# Side-chain replacements in a nanobody directed at a ParE-like toxin domain

The target is a bacterial ParE-like toxin domain-containing protein, possibly just one domain of it. The site combines a strand near its N terminus, the preceding loop and neighboring helices.

Target sequence: MKIRQINFLPKFHKNWDALPKEAQIKARKTIEFFRADPFHPSLRLHPLRGNLRKYWSISVDRKCRIILRIEGDIANFYSIGSHAIYEKM

Starting nanobody (VHH) sequence: QVQLVESGGGLVQPGGSLRLSCAASGFDFSKYNMYWVRQPPGKGLEWVSGIIAFIDLTIYADSVEGRFTIIRDNDKKMVYLQMTSLKTEDTAVYYCAKGRNKYRMVDFDYEGQGTQVTVSS

Folding the sequences together gives this model.
Amino acid sequence: MKIRQINFLPKFHKNWDALPKEAQIKARKTIEFFRADPFHPSLRLHPLRGNLRKYWSISVDRKCRIILRIEGDIANFYSIGSHAIYEKM
Amino acid sequence: QVQLVESGGGLVQPGGSLRLSCAASGFDFSKYNMYWVRQPPGKGLEWVSGIIAFIDLTIYADSVEGRFTIIRDNDKKMVYLQMTSLKTEDTAVYYCAKGRNKYRMVDFDYEGQGTQVTVSS
């Protein structure tokens, strides 16, 4: 499955601007893999639980995640950052 | 006033290479997503490639991935499309386009006059 459109929500933009440059480089590659195949094993795509159960997560690295939803071939990117971003959702 | 001026089109044989250029003016160039779109003979516009400004991500349509490279030069306010391994299916008028919306990966609202690329034996 290939993602045709990504919507980068305003919080994602703000989170992105706050990332260190090295994290931005890794996140760019993660987004490239996600667009080509959301199920690529390195992404570790998985649903969140509890009050966040409508959201999914992919891994940028050990400490950085992207929080998203997928609707067909369109994805909404809500936030990026450490696990602390779950507390602010 | 936004202006996009494409150049570099021409006639090329299958398997050949060509580099398209787009000179941009009238807006804060580095802040906007930029795209290449094309219109094959008798068909509508189709998206080819883009650069997503805030994340500096290049994206490609399936039909051109691995063969085309989009390049942005912020200092010169230029966008390029380096095309290799050209096929007859790549025959089209190619347009440079300015992004409308920074929140969407693909969303554009302005195009130049275009440059013709013809791939034929």
């Amino acid at each position: 499955m290939k993602i045709r459109q990504i919507n980068f929500l305003p919080k994602f933009h703000k989170n992105w601007d706050a990332l260190p440059k090295e994290a931005q480089i890794k996140a760019r590659k993660t987004i490239e893999f996600f667009r080509a195949d959301p199920f690529h094993p390195s992404l570790r795509l998985h649903p969140l639980r509890g009050n966040l159960r409508k959201y999914w997560s992919i891994s940028v690295d050990r400490k950085c995640r992207i929080i998203l939803r997928i609707e067909g071939d369109i994805a909404n990117f809500y936030s990026i950052g450490s696990h602390a971003i779950y507390e602010k959702m | 006033q936004v202006q996009l001026v494409e150049s570099g089109g021409g006639l090329v044989q299958p398997g050949g290479s060509l580099r398209l250029s787009c000179a941009a003016s009238g807006f804060d160039f580095s802040k906007y997503n930029m795209y290449w779109v094309r219109q094959p003979p008798g068909k509508g516009l189709e998206w080819v490639s883009g650069i997503i400004a805030f994340i500096d991500l290049t994206i490609y349509a399936d039909s051109v991935e691995g063969r085309f490279t989009i390049i942005r030069d912020n200092d010169k306010k230029m966008v390029y499309l380096q095309m290799t391994s050209l096929k007859t299916e790549d025959t089209a008028v190619y347009y440079c386009a300015k992004g409308r919306n920074k929140y969407r990966m693909v969303d554009f609202d302005y195009e130049g006059q275009g440059t013709q690329v013809t791939v034929s034996s």

Every structure and outcome here is computed, and none rests on a measurement. Numbering runs sequentially along each chain and follows no antibody scheme.

The binder's second complementarity-determining region (CDR2) faces target Phe8 and helical residues from Phe12 to Arg35. Its CDR3 lies along the target strand from Gln5 to Phe8. Each mutant is made from, and compared with, the best design so far, and replacements carry forward only where stated.

## Glutamate in place of Asp56, histidine in place of Tyr103

Binder Asp56 makes a backbone hydrogen bond to target Arg28. Binder Tyr103 pairs its backbone with that of target Phe8 and rests against Pro10 and His13. Together, the replacements are predicted to be harmless, but bring no gain. Glu56 adds a salt bridge to Arg28, while His103 trades the packing for another hydrogen bond to the Phe8 backbone. Gains and losses may cancel.

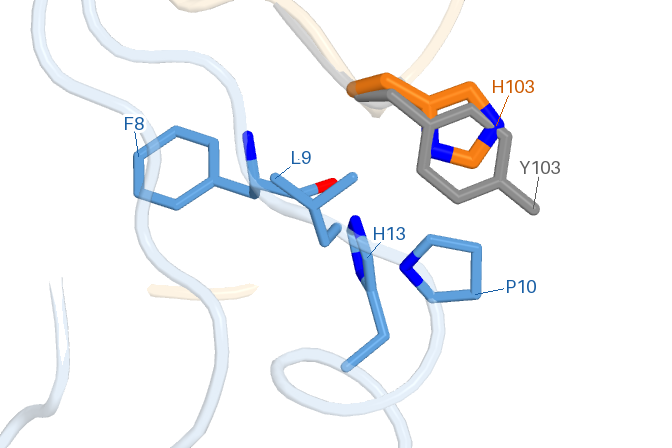
Histidine (orange) in place of Tyr103 (gray), with target Phe8, Pro10 and His13 (blue). Each close-up shows one of several predicted models, with close polar atoms joined by dashes; the discussion ignores those that don't recur across predictions.

## Serine in place of Tyr32, phenylalanine in place of Val106

Binder Tyr32, in CDR1, has no lasting target contact, and Val106 makes a backbone hydrogen bond to target Gln5. This mutant is a poorer predicted binder. It cannot be placed reliably on the target. The larger ring at 106 may crowd the strand, but either replacement could be responsible.

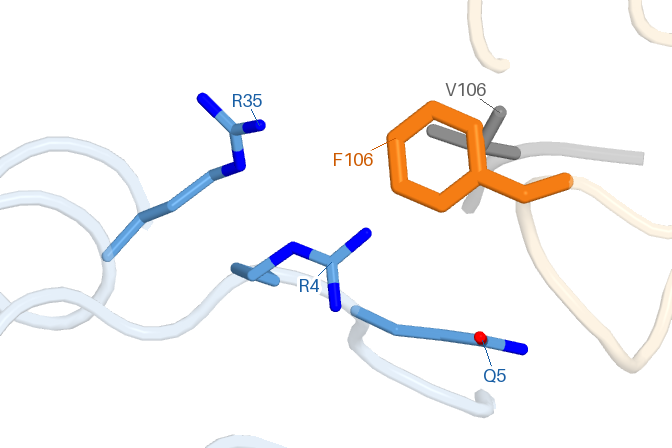
Phenylalanine in place of Val106, with target Arg4, Gln5 and Arg35.

## Valine in place of Ile52

Binder Ile52, in CDR2, only grazes target Phe8. The replacement is predicted to be helpful, and Val52 is carried forward. Although one carbon smaller, valine packs against Phe8 in this model, perhaps because it lets the loop settle closer to the ring.

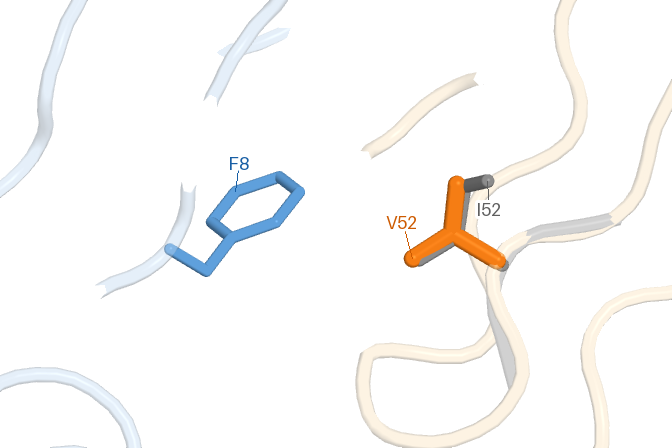
Valine in place of Ile52, with target Phe8.

## Serine in place of Arg104

Binder Arg104 lies against target Gln5 and hydrogen-bonds to Asn7. With serine, predicted affinity is much lower. No dependable binding geometry emerges, but serine is probably too short to reach across the strand as arginine does.

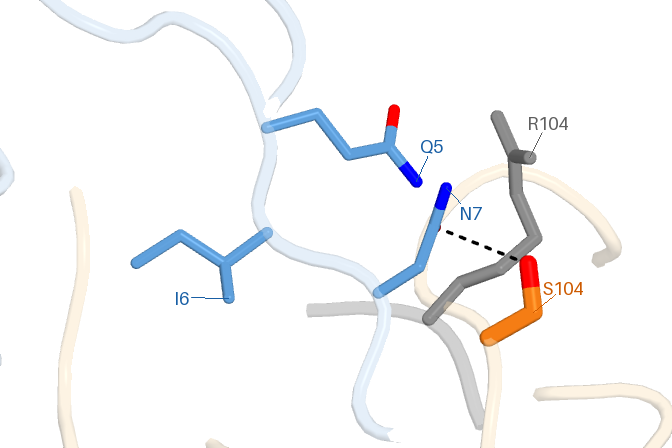
Serine in place of Arg104, with target Gln5, Ile6 and Asn7.

## Phenylalanine in place of Arg104, proline in place of Met105

Binder Arg104 contacts target Gln5 and Asn7. Its neighbor Met105 nestles against target Gln5, Ile6 and Arg35, with backbone hydrogen bonds to Gln5 and Ile6. The pair is predicted to be severely damaging, and the complex is uncertain. Proline lacks the amide hydrogen used in strand pairing, and phenylalanine lacks arginine's polar tip, so both may contribute.

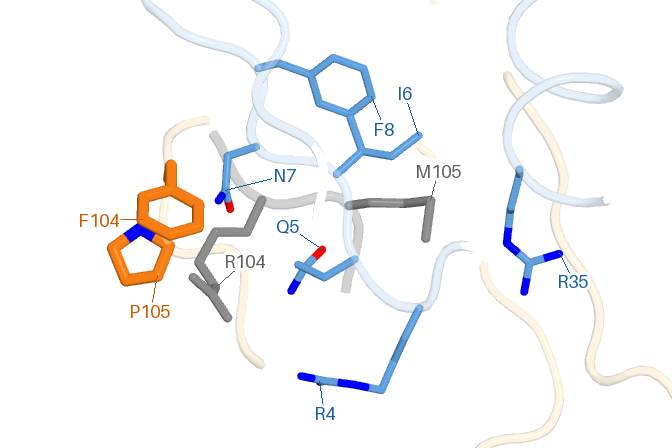
Phenylalanine in place of Arg104 and proline in place of Met105, overlaid on the earlier pose, with target Arg4 to Phe8 and Arg35.

## Leucine in place of Asp56, glutamine in place of Tyr103

Binder Asp56 now only brushes target Arg28, while Tyr103 bonds to the backbone of target Phe8 and leans on Pro10 and His13. This mutant is a better predicted binder, and both replacements join Val52. Leu56 still scarcely meets Arg28, and Gln103 keeps the backbone bond but loses the packing, so the contacts do not explain the gain.

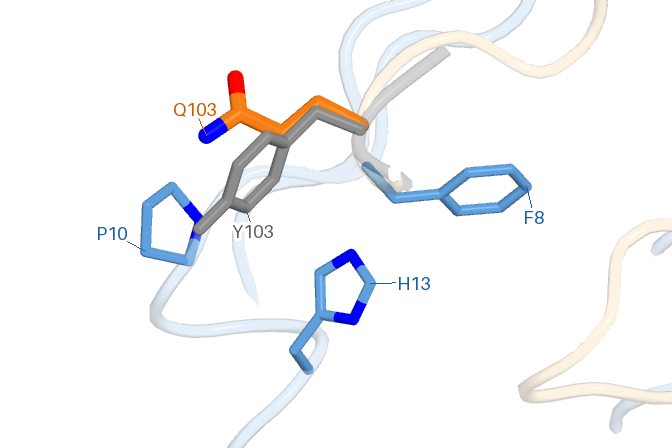
Glutamine in place of Tyr103, with target Phe8, Pro10 and His13.

## Tyrosine in place of Phe54

Binder Phe54 sits among target Phe8, Phe12, His13 and Trp16, with a backbone hydrogen bond to Trp16. The replacement is predicted to be very harmful, leaving no trustworthy model of the complex. Tyrosine adds only a hydroxyl, which suggests that this aromatic pocket lacks either room or a hydrogen-bond partner for it.

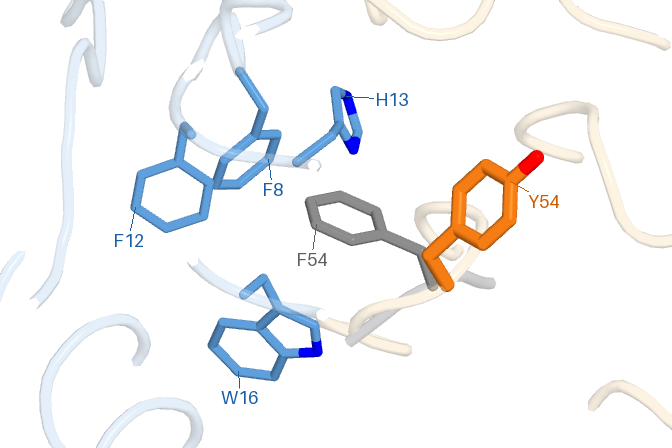
Tyrosine in place of Phe54, with target Phe8, Phe12, His13 and Trp16.

## Asparagine in place of Lys102

Binder Lys102 rests on target His13 and makes a backbone hydrogen bond to it. Asparagine is predicted to be tolerated, without advantage, so lysine stays. Asn102 only skims target Phe8 and His13, but binder Arg104 regains its hydrogen bond to target Asn7, missing from the best design so far. One change may offset the other.

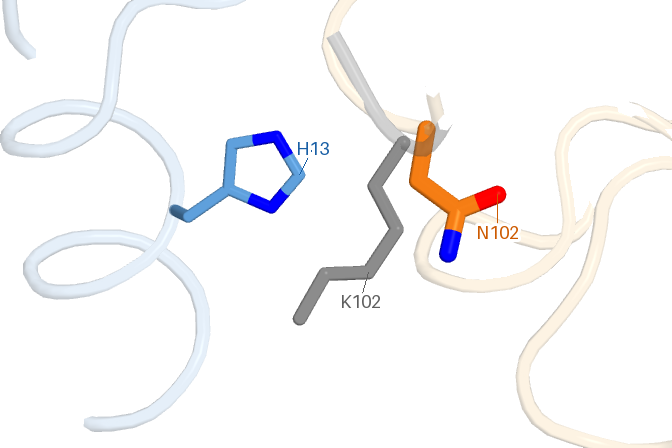
Asparagine in place of Lys102, with target His13.

## Isoleucine in place of Val52, leucine in place of Met105

Binder Val52 now touches target Phe8 only lightly, while Met105 engages target Gln5, Ile6 and Arg35. Predicted affinity is far lower, and the binder's placement is unclear. Isoleucine undoes an earlier gain, and branched leucine may fit poorly where flexible methionine lies, but their shares of the loss cannot be separated.

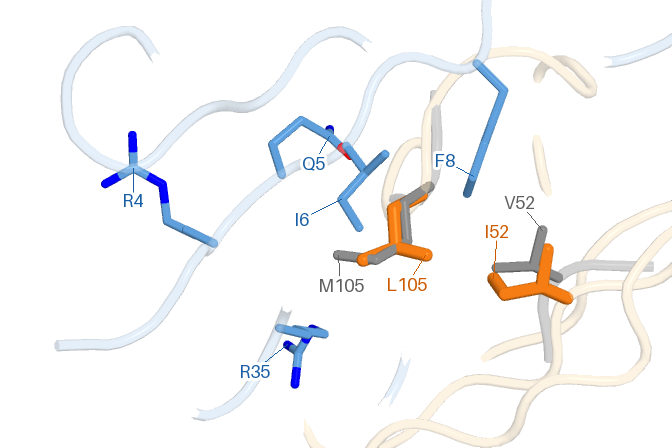
Isoleucine in place of Val52 and leucine in place of Met105, with target Gln5, Ile6, Phe8 and Arg35.

## Threonine in place of Ile55, tyrosine in place of Arg104

Binder Ile55 presses against target Phe8 and Trp16 and makes a backbone hydrogen bond to Arg28. Binder Arg104 lies on target Gln5. This mutant is a much poorer predicted binder, with no reliable pose. Threonine may be too small and polar for the aromatic patch, and tyrosine may be a poor stand-in for arginine.

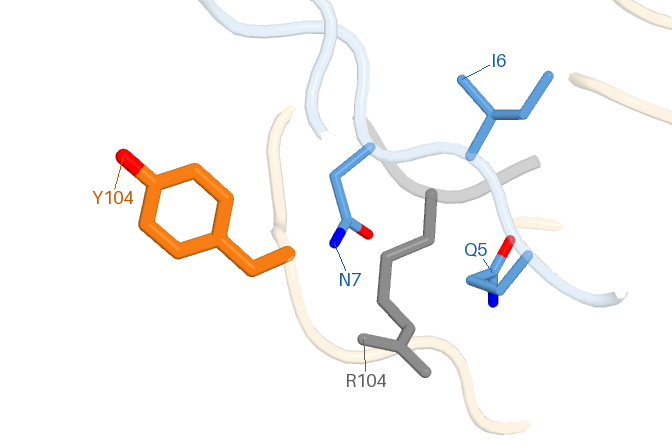
Tyrosine in place of Arg104, overlaid on the earlier pose, with target Gln5, Ile6 and Asn7.

## Leucine in place of Arg104

Here binder Arg104, resting on target Gln5, is changed alone. The replacement is predicted to be highly damaging. Leu104 packs against target Gln5 and Asn7, while binder Lys102 loses its backbone bond to target His13. Packing alone seems insufficient at 104, where arginine's length, charge or hydrogen bonding probably suits the target's amide side chains.

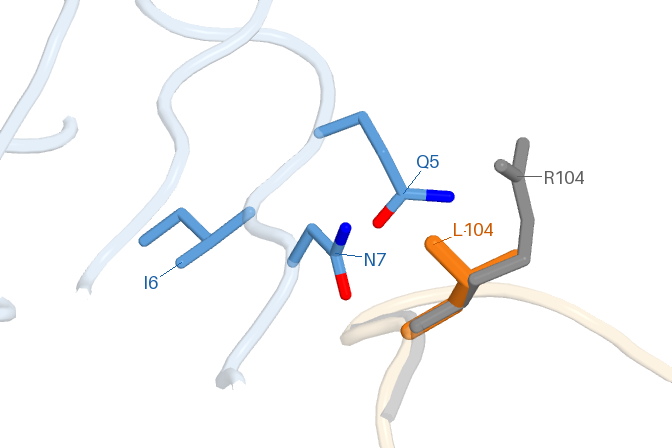
Leucine in place of Arg104, with target Gln5, Ile6 and Asn7.

## Lysine in place of Leu57, phenylalanine in place of Arg104

Binder Leu57 leans on target Glu32 in a helix, and binder Arg104 on target Gln5. Predicted affinity is much lower for this pair. Lysine might be expected to attract Glu32, but there is no dependable model to show it. Losing arginine could account for the result, leaving lysine's own effect unknown.

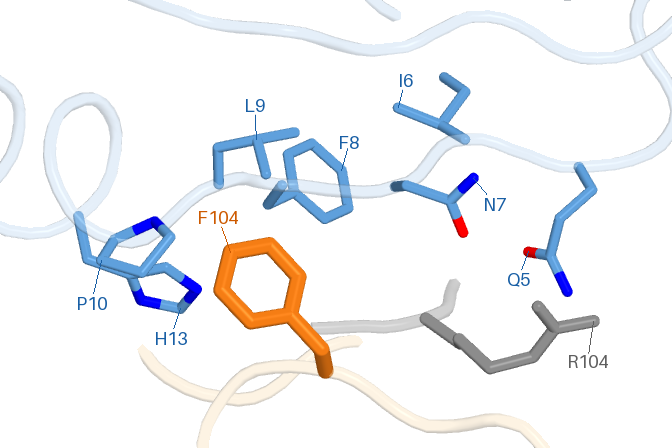
Phenylalanine in place of Arg104, overlaid on the earlier pose, with target Gln5 to Pro10 and His13.

## Aspartate in place of Leu56, glutamate in place of Met105

Binder Leu56 hardly reaches target Arg28, whereas Met105 fits against target Gln5, Ile6 and Arg35. The combination is predicted to be very harmful, and its geometry is unresolved. Burying a carboxylate at 105 may cost more than attraction to Arg35 returns, although the restored aspartate could also contribute.

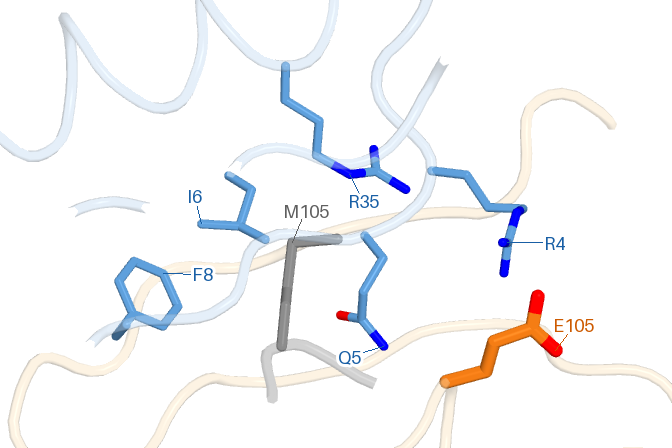
Glutamate in place of Met105, overlaid on the earlier pose, with target Gln5, Ile6 and Arg35.

## Phenylalanine in place of Ile55, leucine in place of Arg104

Binder Ile55 contacts target Phe8, Trp16 and Arg28, and binder Arg104 meets target Gln5. The result is a far poorer predicted binder that cannot be positioned with confidence. Leucine at 104 is already very costly alone, so this mutant says little about whether a ring fits at 55.

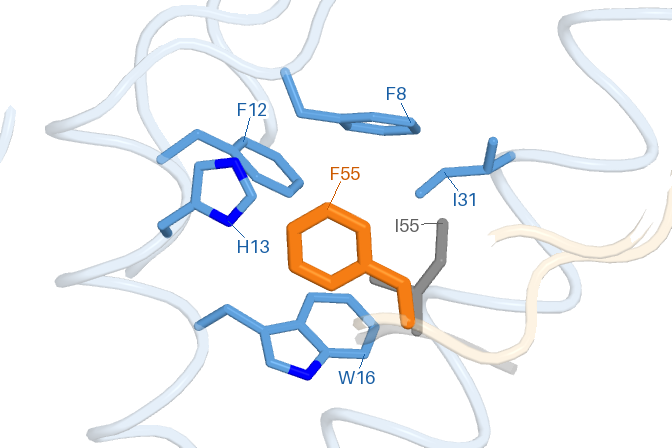
Phenylalanine in place of Ile55, with target Phe8, Phe12, Trp16 and Ile31.

## Histidine in place of Tyr32, leucine in place of Gln103

Binder Tyr32 has no persistent target contact, and Gln103 pairs its backbone with target Phe8. These replacements are predicted to be advantageous, and both are carried forward.

Leu103 keeps the pairing and packs against target Phe8, Pro10 and His13, while His32 remains unengaged. Binder Leu56 gains a backbone bond to target Arg28, and binder Arg104 a hydrogen bond to target Asn7, though Lys102 loses its bond to target His13. The added nonpolar packing plausibly helps, but an indirect effect of His32 cannot be excluded.

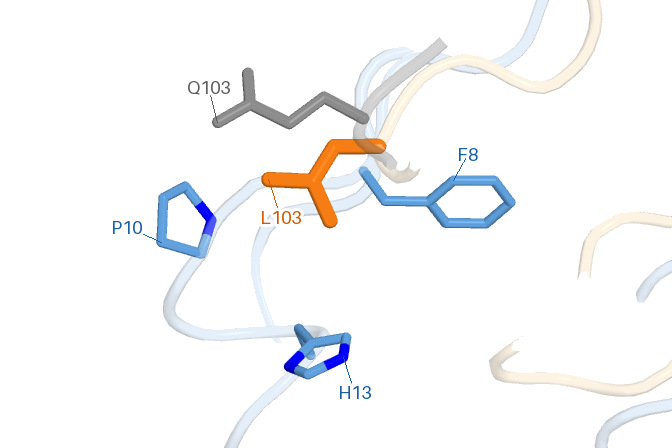
Leucine in place of Gln103, with target Phe8, Pro10 and His13.

## Glutamine in place of Leu57

Binder Leu57 lies against target Glu32. With glutamine, predicted affinity is far lower, and no convincing complex forms in the model. Leucine may cover the hydrocarbon stem of the glutamate, a role less suited to a polar amide.

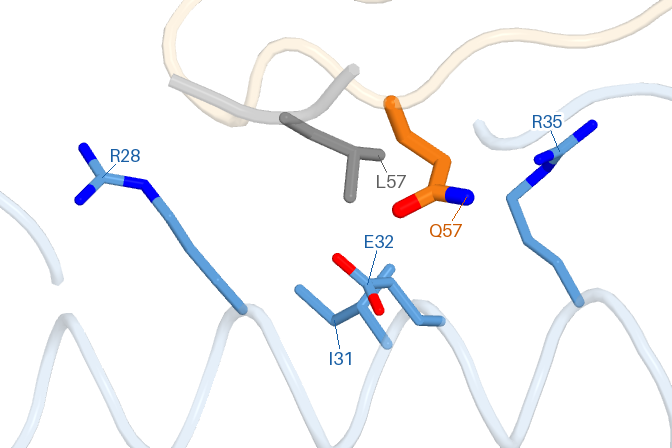
Glutamine in place of Leu57, with target Arg28, Ile31, Glu32 and Arg35.

## Aspartate in place of Leu57

This mutant puts a short acid where binder Leu57 meets target Glu32. It is predicted to be severely damaging, again without a reliable pose. Loss of nonpolar packing would explain both this result and glutamine's, and repulsion from Glu32 may add to it.

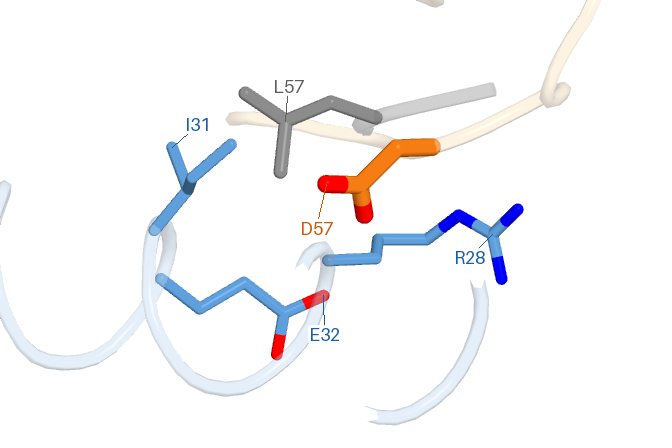
Aspartate in place of Leu57, overlaid on the earlier pose, with target Arg28, Ile31 and Glu32.

## Serine in place of Leu103, leucine in place of Val106

Binder Leu103 covers target Phe8, Pro10 and His13, and Val106 makes a backbone bond to target Gln5. This mutant is a much poorer predicted binder.

Ser103 retains backbone pairing but exchanges its packing for another hydrogen bond to the Phe8 backbone. Leu106 loses its bond and only grazes target Arg4 and Gln5. Binder Met105 gains contact with Phe8, while Arg104 lets go of target Asn7. Histidine at 103 makes a similar exchange in a tolerated mutant, so lost packing there is unlikely to be the whole explanation.

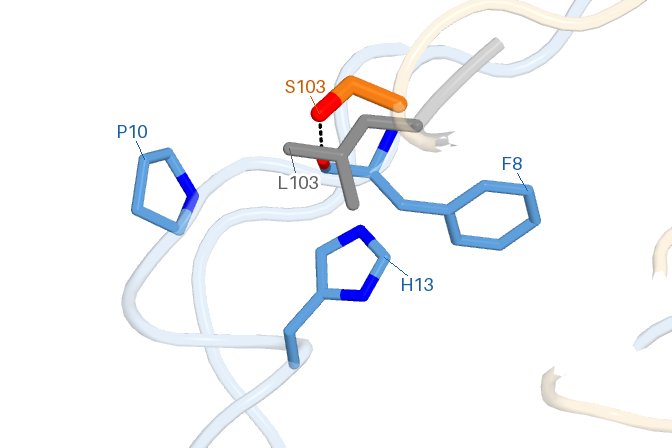
Serine in place of Leu103, with target Phe8, Pro10 and His13.

## Histidine 32, valine 52, leucine 56 and leucine 103 together

The best design overall has histidine in place of Tyr32, valine in place of Ile52, and leucine in place of both Asp56 and Tyr103. It is a far better predicted binder than the start, and its interface is modelled with confidence.

Final sequence: QVQLVESGGGLVQPGGSLRLSCAASGFDFSKHNMYWVRQPPGKGLEWVSGIVAFILLTIYADSVEGRFTIIRDNDKKMVYLQMTSLKTEDTAVYYCAKGRNKLRMVDFDYEGQGTQVTVSS

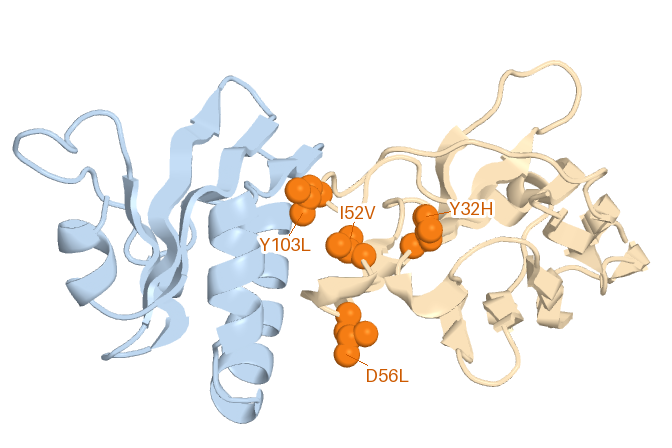
The whole final complex, with the target pale blue, the binder pale orange and side chains that differ from the start as orange spheres.

## What this target wants from a binder

In and around CDR2, the predictions favor nonpolar side chains: phenylalanine at 54 in the target's aromatic pocket, valine at 52 near target Phe8, and leucine at 57 against target Glu32. Binder Ile55 and Leu56 accompany them, though neither position is varied alone. Binder Ile59 on target Arg35 and the salt bridge from binder Asp62 to target Lys2 extend the interface but are untested.

In CDR3, they favor backbone hydrogen bonds from 103, 105 and 106 to the target strand, with arginine at 104 reaching target Asn7. On the weaker evidence of paired replacements, they also favor leucine at 103, flexible methionine at 105 and compact valine at 106.

The predictions argue most clearly against tyrosine at 54, glutamine or aspartate at 57, and giving up Arg104. Proline, leucine or glutamate at 105 and bulkier residues at 106 are also best avoided, since each appears only in poorer predicted binders.